Scientist: The starting design is an 81-residue minibinder against the regulatory protein RecX from a Chloroflexota bacterium.

Target sequence: MAARRGRRSDPLAIALRYLASRSRSEAQIRQRLTSRGVSAEDVDAALERLRELGYVDDAEFAAAVIRSRTQGRARGLRLVEEELRAKGVSDDVATEALDHWYGDEVNVARPVAERQAARLHGFGFAEFRQRLGSFLVRRGFAHATAESLVTELWETYGVPD

Starting binder: MSRREEEELEEIVGEVPFDVFVKILVRKYRNKLYRKIDEWKNSGGDPSEAEELLRELEEILRDFREELLRLIIAYEEEERR

Structure prediction before any mutation:
Amino acid sequence: MAARRGRRSDPLAIALRYLASRSRSEAQIRQRLTSRGVSAEDVDAALERLRELGYVDDAEFAAAVIRSRTQGRARGLRLVEEELRAKGVSDDVATEALDHWYGDEVNVARPVAERQAARLHGFGFAEFRQRLGSFLVRRGFAHATAESLVTELWETYGVPD
Amino acid sequence: MSRREEEELEEIVGEVPFDVFVKILVRKYRNKLYRKIDEWKNSGGDPSEAEELLRELEEILRDFREELLRLIIAYEEEERR
Repeated sequence: MAARRGRRSDPLAIALRYLASRSRSEAQIRQRLTSRGVSAEDVDAALERLRELGYVDDAEFAAAVIRSRTQGRARGLRLVEEELRAKGVSDDVATEALDHWYGDEVNVARPVAERQAARLHGFGFAEFRQRLGSFLVRRGFAHATAESLVTELWETYGVPD
Repeated sequence: MSRREEEELEEIVGEVPFDVFVKILVRKYRNKLYRKIDEWKNSGGDPSEAEELLRELEEILRDFREELLRLIIAYEEEERR
């Protein structure tokens, strides 16, 4: 009992428990350890060890975030890049991860765009384009992606006969 | 394994449940497998390169097996103490 007051949990064990639920960036591990009172020297040592063991890797973290955010109710890559930076991934790592992503933003956006387009009955093309395009851009999809889907989905969800 | 690495693992296994550590290990190797498959797809997904892909995946799985075995041994040794 008294030993608990004079001894903290091993920084590596703290980090491993934090990693149990999901991948973490180095910045997230640093913040967690710092908030638990771990000295800067011991945080650096723990991060070095985690890198050696392969349990923290910002490139793998970025790839995992990209994979997760491009499924289901997906976000465009602009917002994914902003999320990576907010989570402390360096610009170089984020750019490289996005460059290595094998997917197609149009295909990622299509289900999201279709769901929204189904709500846009009765509009002419100009208003359909404005509403669907703005929606897709606000979700982080590139302008070219939004224009491509507006054109495609107008053929299916556009008014006429 | 060095004496320092062995001492680090002994402390960790006393503080981190086995199933928690296994989850981390599974995630590490799952991500390695995904990375290789994605690389193959990004290069065109050429079936003539599938044998090389499979060899790379087998190496990753062999490494996973070895690391998991070391983890199991470490937790068994902790129980004996």

How does it sit?

Colleague: Every structure and binding outcome here is a model's prediction, with nothing measured. The binder's first two helices form most of the interface. Its Ile12, Val16, Phe21 and Ile24 gather around target Leu16, while its second helix continues past target Tyr55 toward Glu60, Arg67 and Tyr102.

Scientist: What does Arg27Gln/Arg35Tyr do?

Colleague: Binder Arg27 hydrogen-bonds to the backbone of target Leu19 and Ala20, and binder Arg35 forms a salt bridge with target Glu60. The pair scores level with the start, which remains the working design. Gln27 still bonds to that stretch of backbone, Tyr35 rests against Glu60, and binder Lys32 takes over the salt bridge, perhaps compensating.

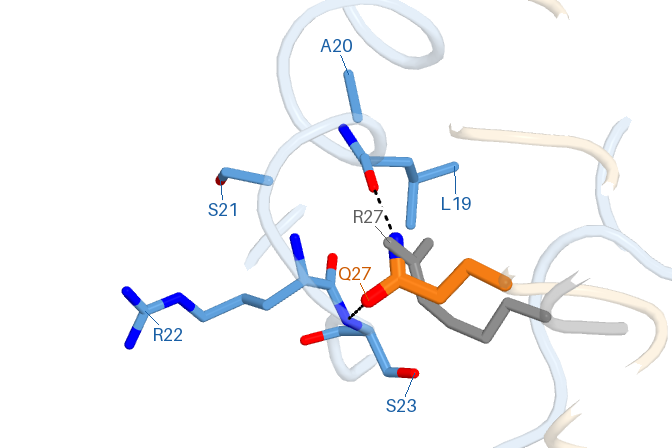
Arg27Gln beside target Leu19 to Ser23, with the old side chain gray, the new one orange and target residues blue. Each close-up shows one of several predicted models, with close polar atoms joined by dashes; some don't hold up in repeat predictions, and the text doesn't count them.

Scientist: And Glu8Gln/Tyr34Asn?

Colleague: Binder Glu8 pairs with target Arg49, and binder Tyr34 leans on target Arg67. The score hardly moves, so neither mutation stays. Both replacements touch the same partners, suggesting that the charge and the ring are dispensable.

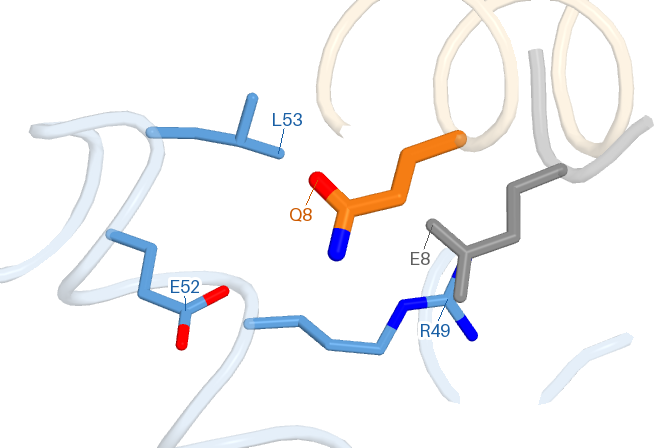
Glu8Gln with target Arg49, Glu52 and Leu53.

Scientist: What about Arg27Tyr/Asn42Val?

Colleague: Both original side chains bond to target backbone, Arg27 at Leu19 and Ala20, Asn42 at His100. This scores far below the working design, with no reliable placement of the binder. A rigid ring may be unable to reproduce arginine's bonds, though this step cannot separate the two mutations.

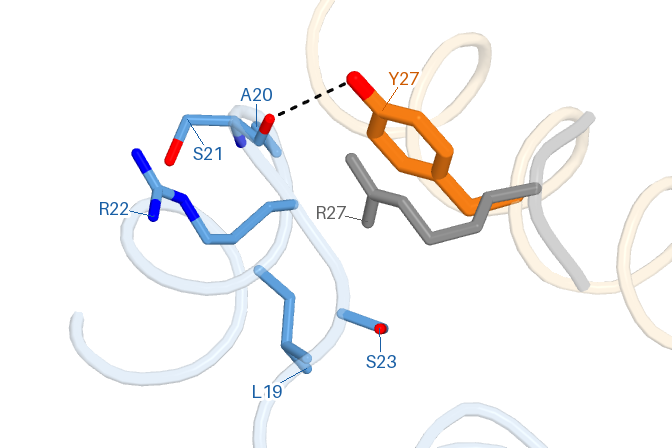
Arg27Tyr with target Leu19 to Ser23.

Scientist: How does Gly14Ser/Asp38Met fare?

Colleague: Binder Gly14 has no lasting contact, and binder Asp38 touches target Tyr102. The result scores above the start and becomes the working design. Neither new residue holds a steady contact, and binder Asn42 loses its bond to target His100, so the contacts leave the gain unexplained.

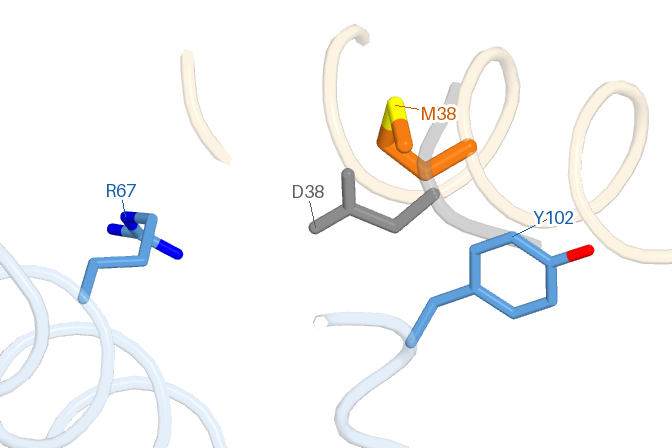
Asp38Met with target Arg67 and Tyr102.

Scientist: Suppose we take Glu11Leu/Arg35Lys?

Colleague: Binder Glu11 sits near the like-charged target Asp10, while Arg35 bridges to target Glu60. Together the mutations score below the working design and are dropped. Leu11 packs against Asp10, but Lys35 finds no stable partner. Losing the bridge may outweigh any relief from repulsion.

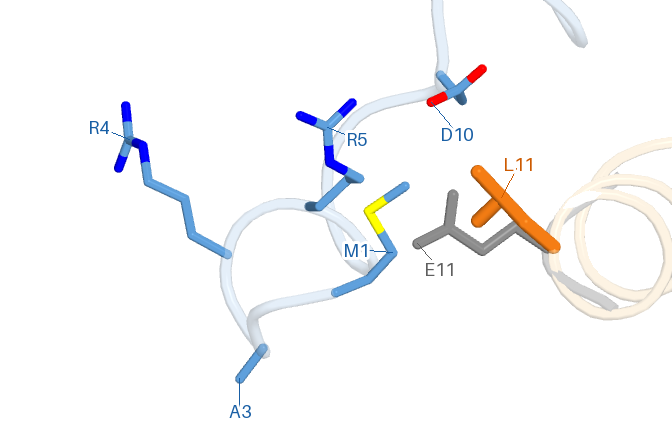
Glu11Leu with target Asp10 and residues near the target's N-terminus.

Scientist: What happens with Arg27Gln/Lys28Asn?

Colleague: Arg27 has its backbone bonds, and binder Lys28 bonds to the backbone of target Leu53 while lying against Gly54 and Tyr55. The variant scores far below the working design and has no dependable binding pose. Since Gln27 is tolerated in the earlier pairing, suspicion falls on Asn28, probably too short to replace lysine.

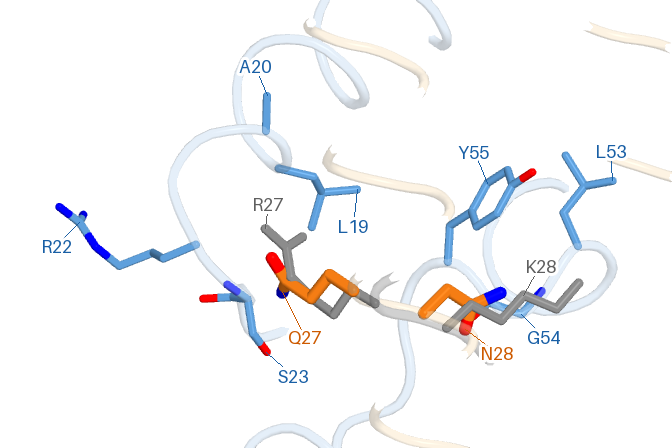
Arg27Gln/Lys28Asn with target Leu19, Ala20, Arg22, Ser23 and Leu53 to Tyr55.

Scientist: And Glu8Tyr/Ile24Leu?

Colleague: Glu8 contacts target Leu12 and Arg49, and Ile24 nestles among target Leu16, Leu19 and Tyr55. It is effectively a tie, so the working design stands. Tyr8 trades the salt bridge for packing on target Leu12 and Leu53. Leu24 keeps all three partners, as might be expected of a similarly sized hydrophobic residue.

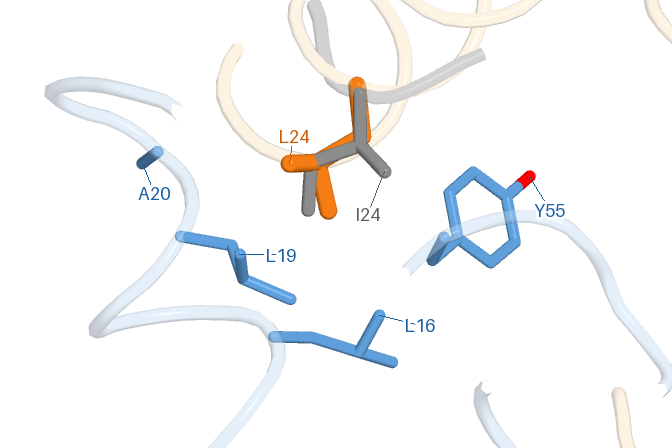
Ile24Leu with target Leu16, Leu19, Ala20 and Tyr55.

Scientist: Where does Lys28Val/Arg35Tyr land?

Colleague: It replaces the residues bonding to target Leu53 and Glu60, and it scores below the working design. Val28 touches only target Tyr55, while Tyr35 lies on target Glu60 and Ala63. Given the earlier tolerance of Tyr35, the likelier cost is that valine's side chain cannot donate a hydrogen bond.

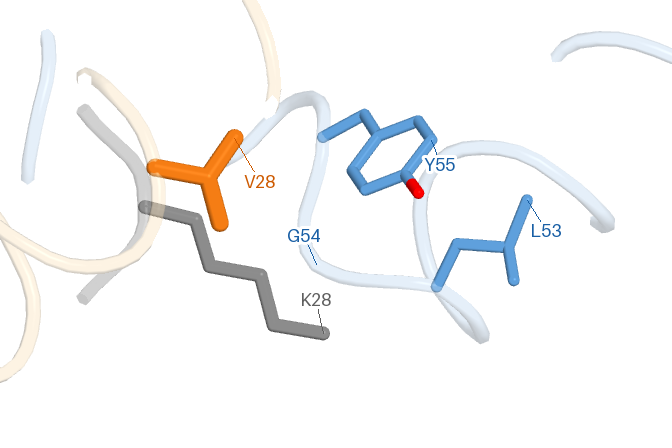
Lys28Val with target Leu53, Gly54 and Tyr55.

Scientist: What comes of Glu15Leu/Phe21Leu?

Colleague: Binder Glu15 touches target Ser9, Asp10 and Ala13, bonding to Asp10's backbone. Phe21 packs against target Leu16 and Tyr55. This pair scores above the working design and replaces it. Leu15 spreads across target Arg7, Asp10, Leu12 and Ala13, while Leu21 retains only Leu16. Swapping an acid beside Asp10 for nonpolar packing plausibly helps, although neither mutation is tested alone.

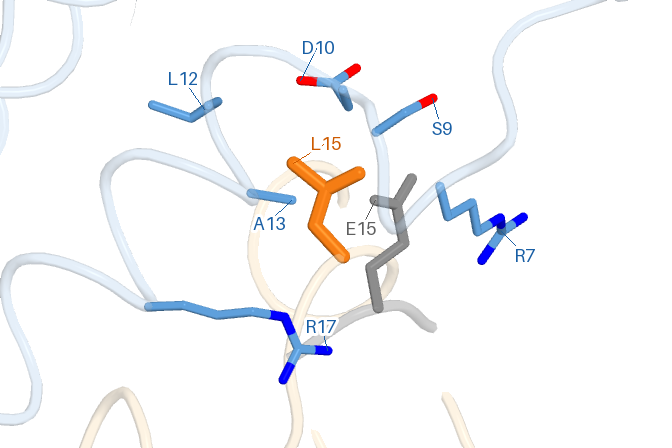
Glu15Leu with target Arg7, Ser9, Asp10, Leu12, Ala13 and Arg17.

Scientist: How about Lys28Thr/Asn42Ser?

Colleague: Lys28 still bonds to target Leu53, whereas Asn42 now only grazes target His100 and Trp101. The score falls far below the working design's. Thr28 scarcely reaches target Gly54, and Ser42 has no persistent contact. As with asparagine and valine, a shorter residue at 28 seems unable to stand in for lysine.

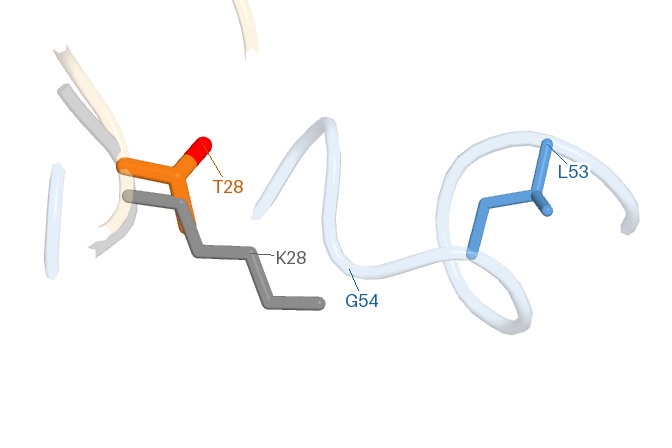
Lys28Thr with target Leu53 and Gly54.

Scientist: What does Leu15Ile/Leu25Phe/Asn31Pro/Glu39Arg give?

Colleague: Leu15 covers the patch around target Leu12, and binder Glu39 rests on target His100 and Trp101. Binder Leu25 brushes target Tyr55, and binder Asn31 brushes target Ser23, Glu60 and Arg67. The set scores far below the working design. Ile15 shifts toward target Gly6, Phe25 has no steady partner, Pro31 meets target Glu60, and Arg39 just skims target Tyr102. Proline could distort the second helix, but any of the four may contribute.

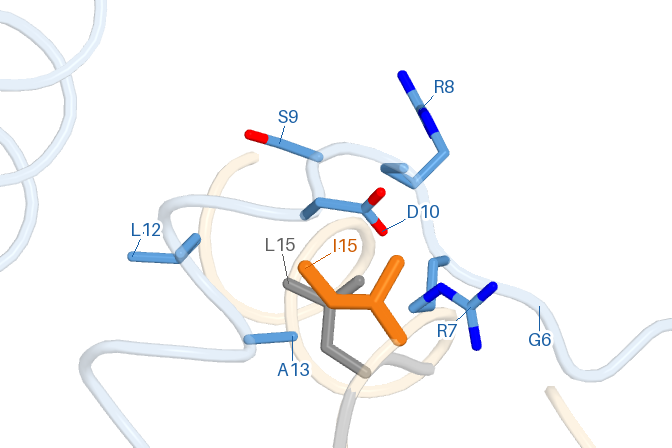
Leu15Ile with target Gly6 to Asp10, Leu12 and Ala13.

Scientist: And Glu8Ile/Leu25Ile/Tyr34Leu/Asn42Val?

Colleague: Glu8 now touches target Arg49 and sits near the like-charged target Glu52. Tyr34 leans on target Arg67, while Leu25 and Asn42 make only glancing contacts. This combination scores above the working design, and all four carry forward. Ile8 packs against target Arg49, Glu52 and Leu53, Ile25 settles on target Tyr55, Leu34 keeps Arg67, and Val42 stays peripheral. Less repulsion and closer packing may share the credit. Tolerance of Val42 here also points to Tyr27 as the earlier problem.

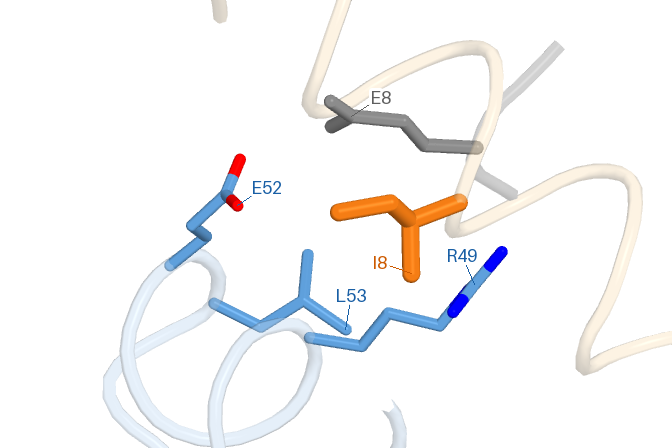
Glu8Ile with target Arg49, Glu52 and Leu53.

Scientist: What of Ile8Asn/Leu34Trp?

Colleague: Ile8 has those three partners, and Leu34 has target Arg67. The change scores below the working design and is set aside. Asn8 hydrogen-bonds to target Arg49 and Glu52, and Trp34 adds target Trp101, so extra contacts need not help. Reduced nonpolar packing or tryptophan's bulk could be responsible.

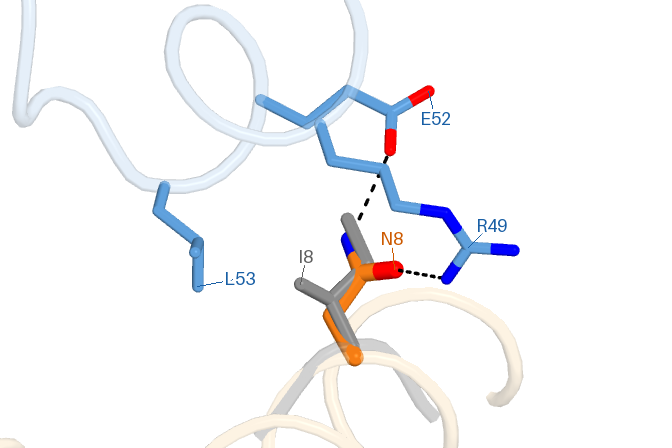
Ile8Asn with target Arg49, Glu52 and Leu53.

Scientist: Does Ser14Gly/Arg81Gln matter?

Colleague: Neither binder residue engages the target steadily. The score is essentially unchanged, and the working design stays. The replacements make no lasting contact either. Since restoring glycine seems harmless, Met38 may account for the earlier gain, though the background now differs.

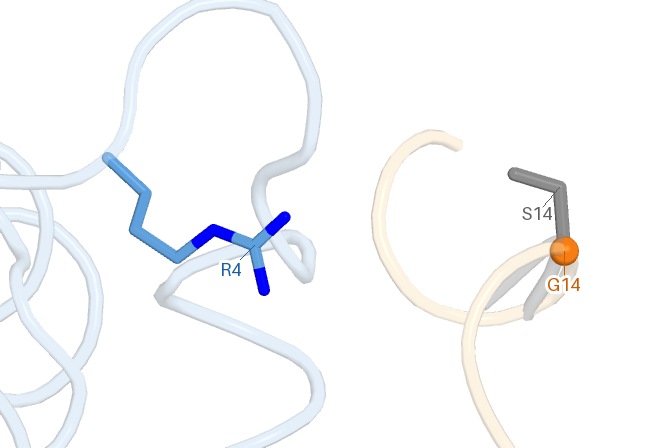
Ser14Gly with target Arg4.

Scientist: And Glu5Gln/Lys32Ala?

Colleague: Binder Glu5 lies against target Leu53, and Lys32 only just meets target Glu60. The variant scores on a par with the working design and is not kept. Gln5 bonds to target Glu52's backbone, and Ala32 remains marginal, suggesting that neither original side chain is essential.

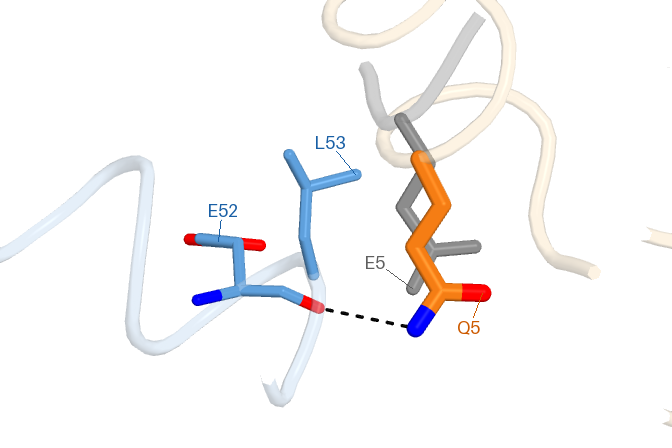
Glu5Gln with target Glu52 and Leu53.

Scientist: Which design is best overall?

Colleague: The one carrying Glu8Ile/Gly14Ser/Glu15Leu/Phe21Leu/Leu25Ile/Tyr34Leu/Asp38Met/Asn42Val. It scores far above the start, with a confidently predicted interface.

Final binder: MSRREEEILEEIVSLVPFDVLVKIIVRKYRNKLLRKIMEWKVSGGDPSEAEELLRELEEILRDFREELLRLIIAYEEEERR

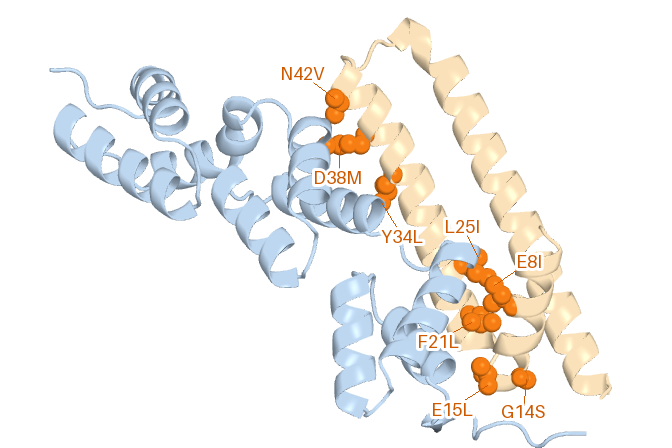
The whole final complex, with the target pale blue, the binder pale orange and side chains that differ from the start as orange spheres.

Scientist: So what does this target want?

Colleague: The predictions favor nonpolar residues at binder positions 12, 15, 16, 21, 24 and 25, covering target Leu12, Ala13, Leu16, Leu19 and Tyr55. They also lean toward isoleucine at 8, against target Leu53, and methionine at 38, which ends up against target Trp101.

Beside that packing, they favor long hydrogen-bond donors reaching the target's backbone: arginine or glutamine at binder position 27, and above all lysine at 28. Binder Arg35 supplies a salt bridge to target Glu60, though tyrosine can be tolerated there.

The clearest thing to avoid is shortening Lys28. With less certainty, because the mutations come in groups, the predictions also disfavor a ring at binder position 27, proline within the second helix, and acids at 8 and 15, next to target Glu52 and Asp10.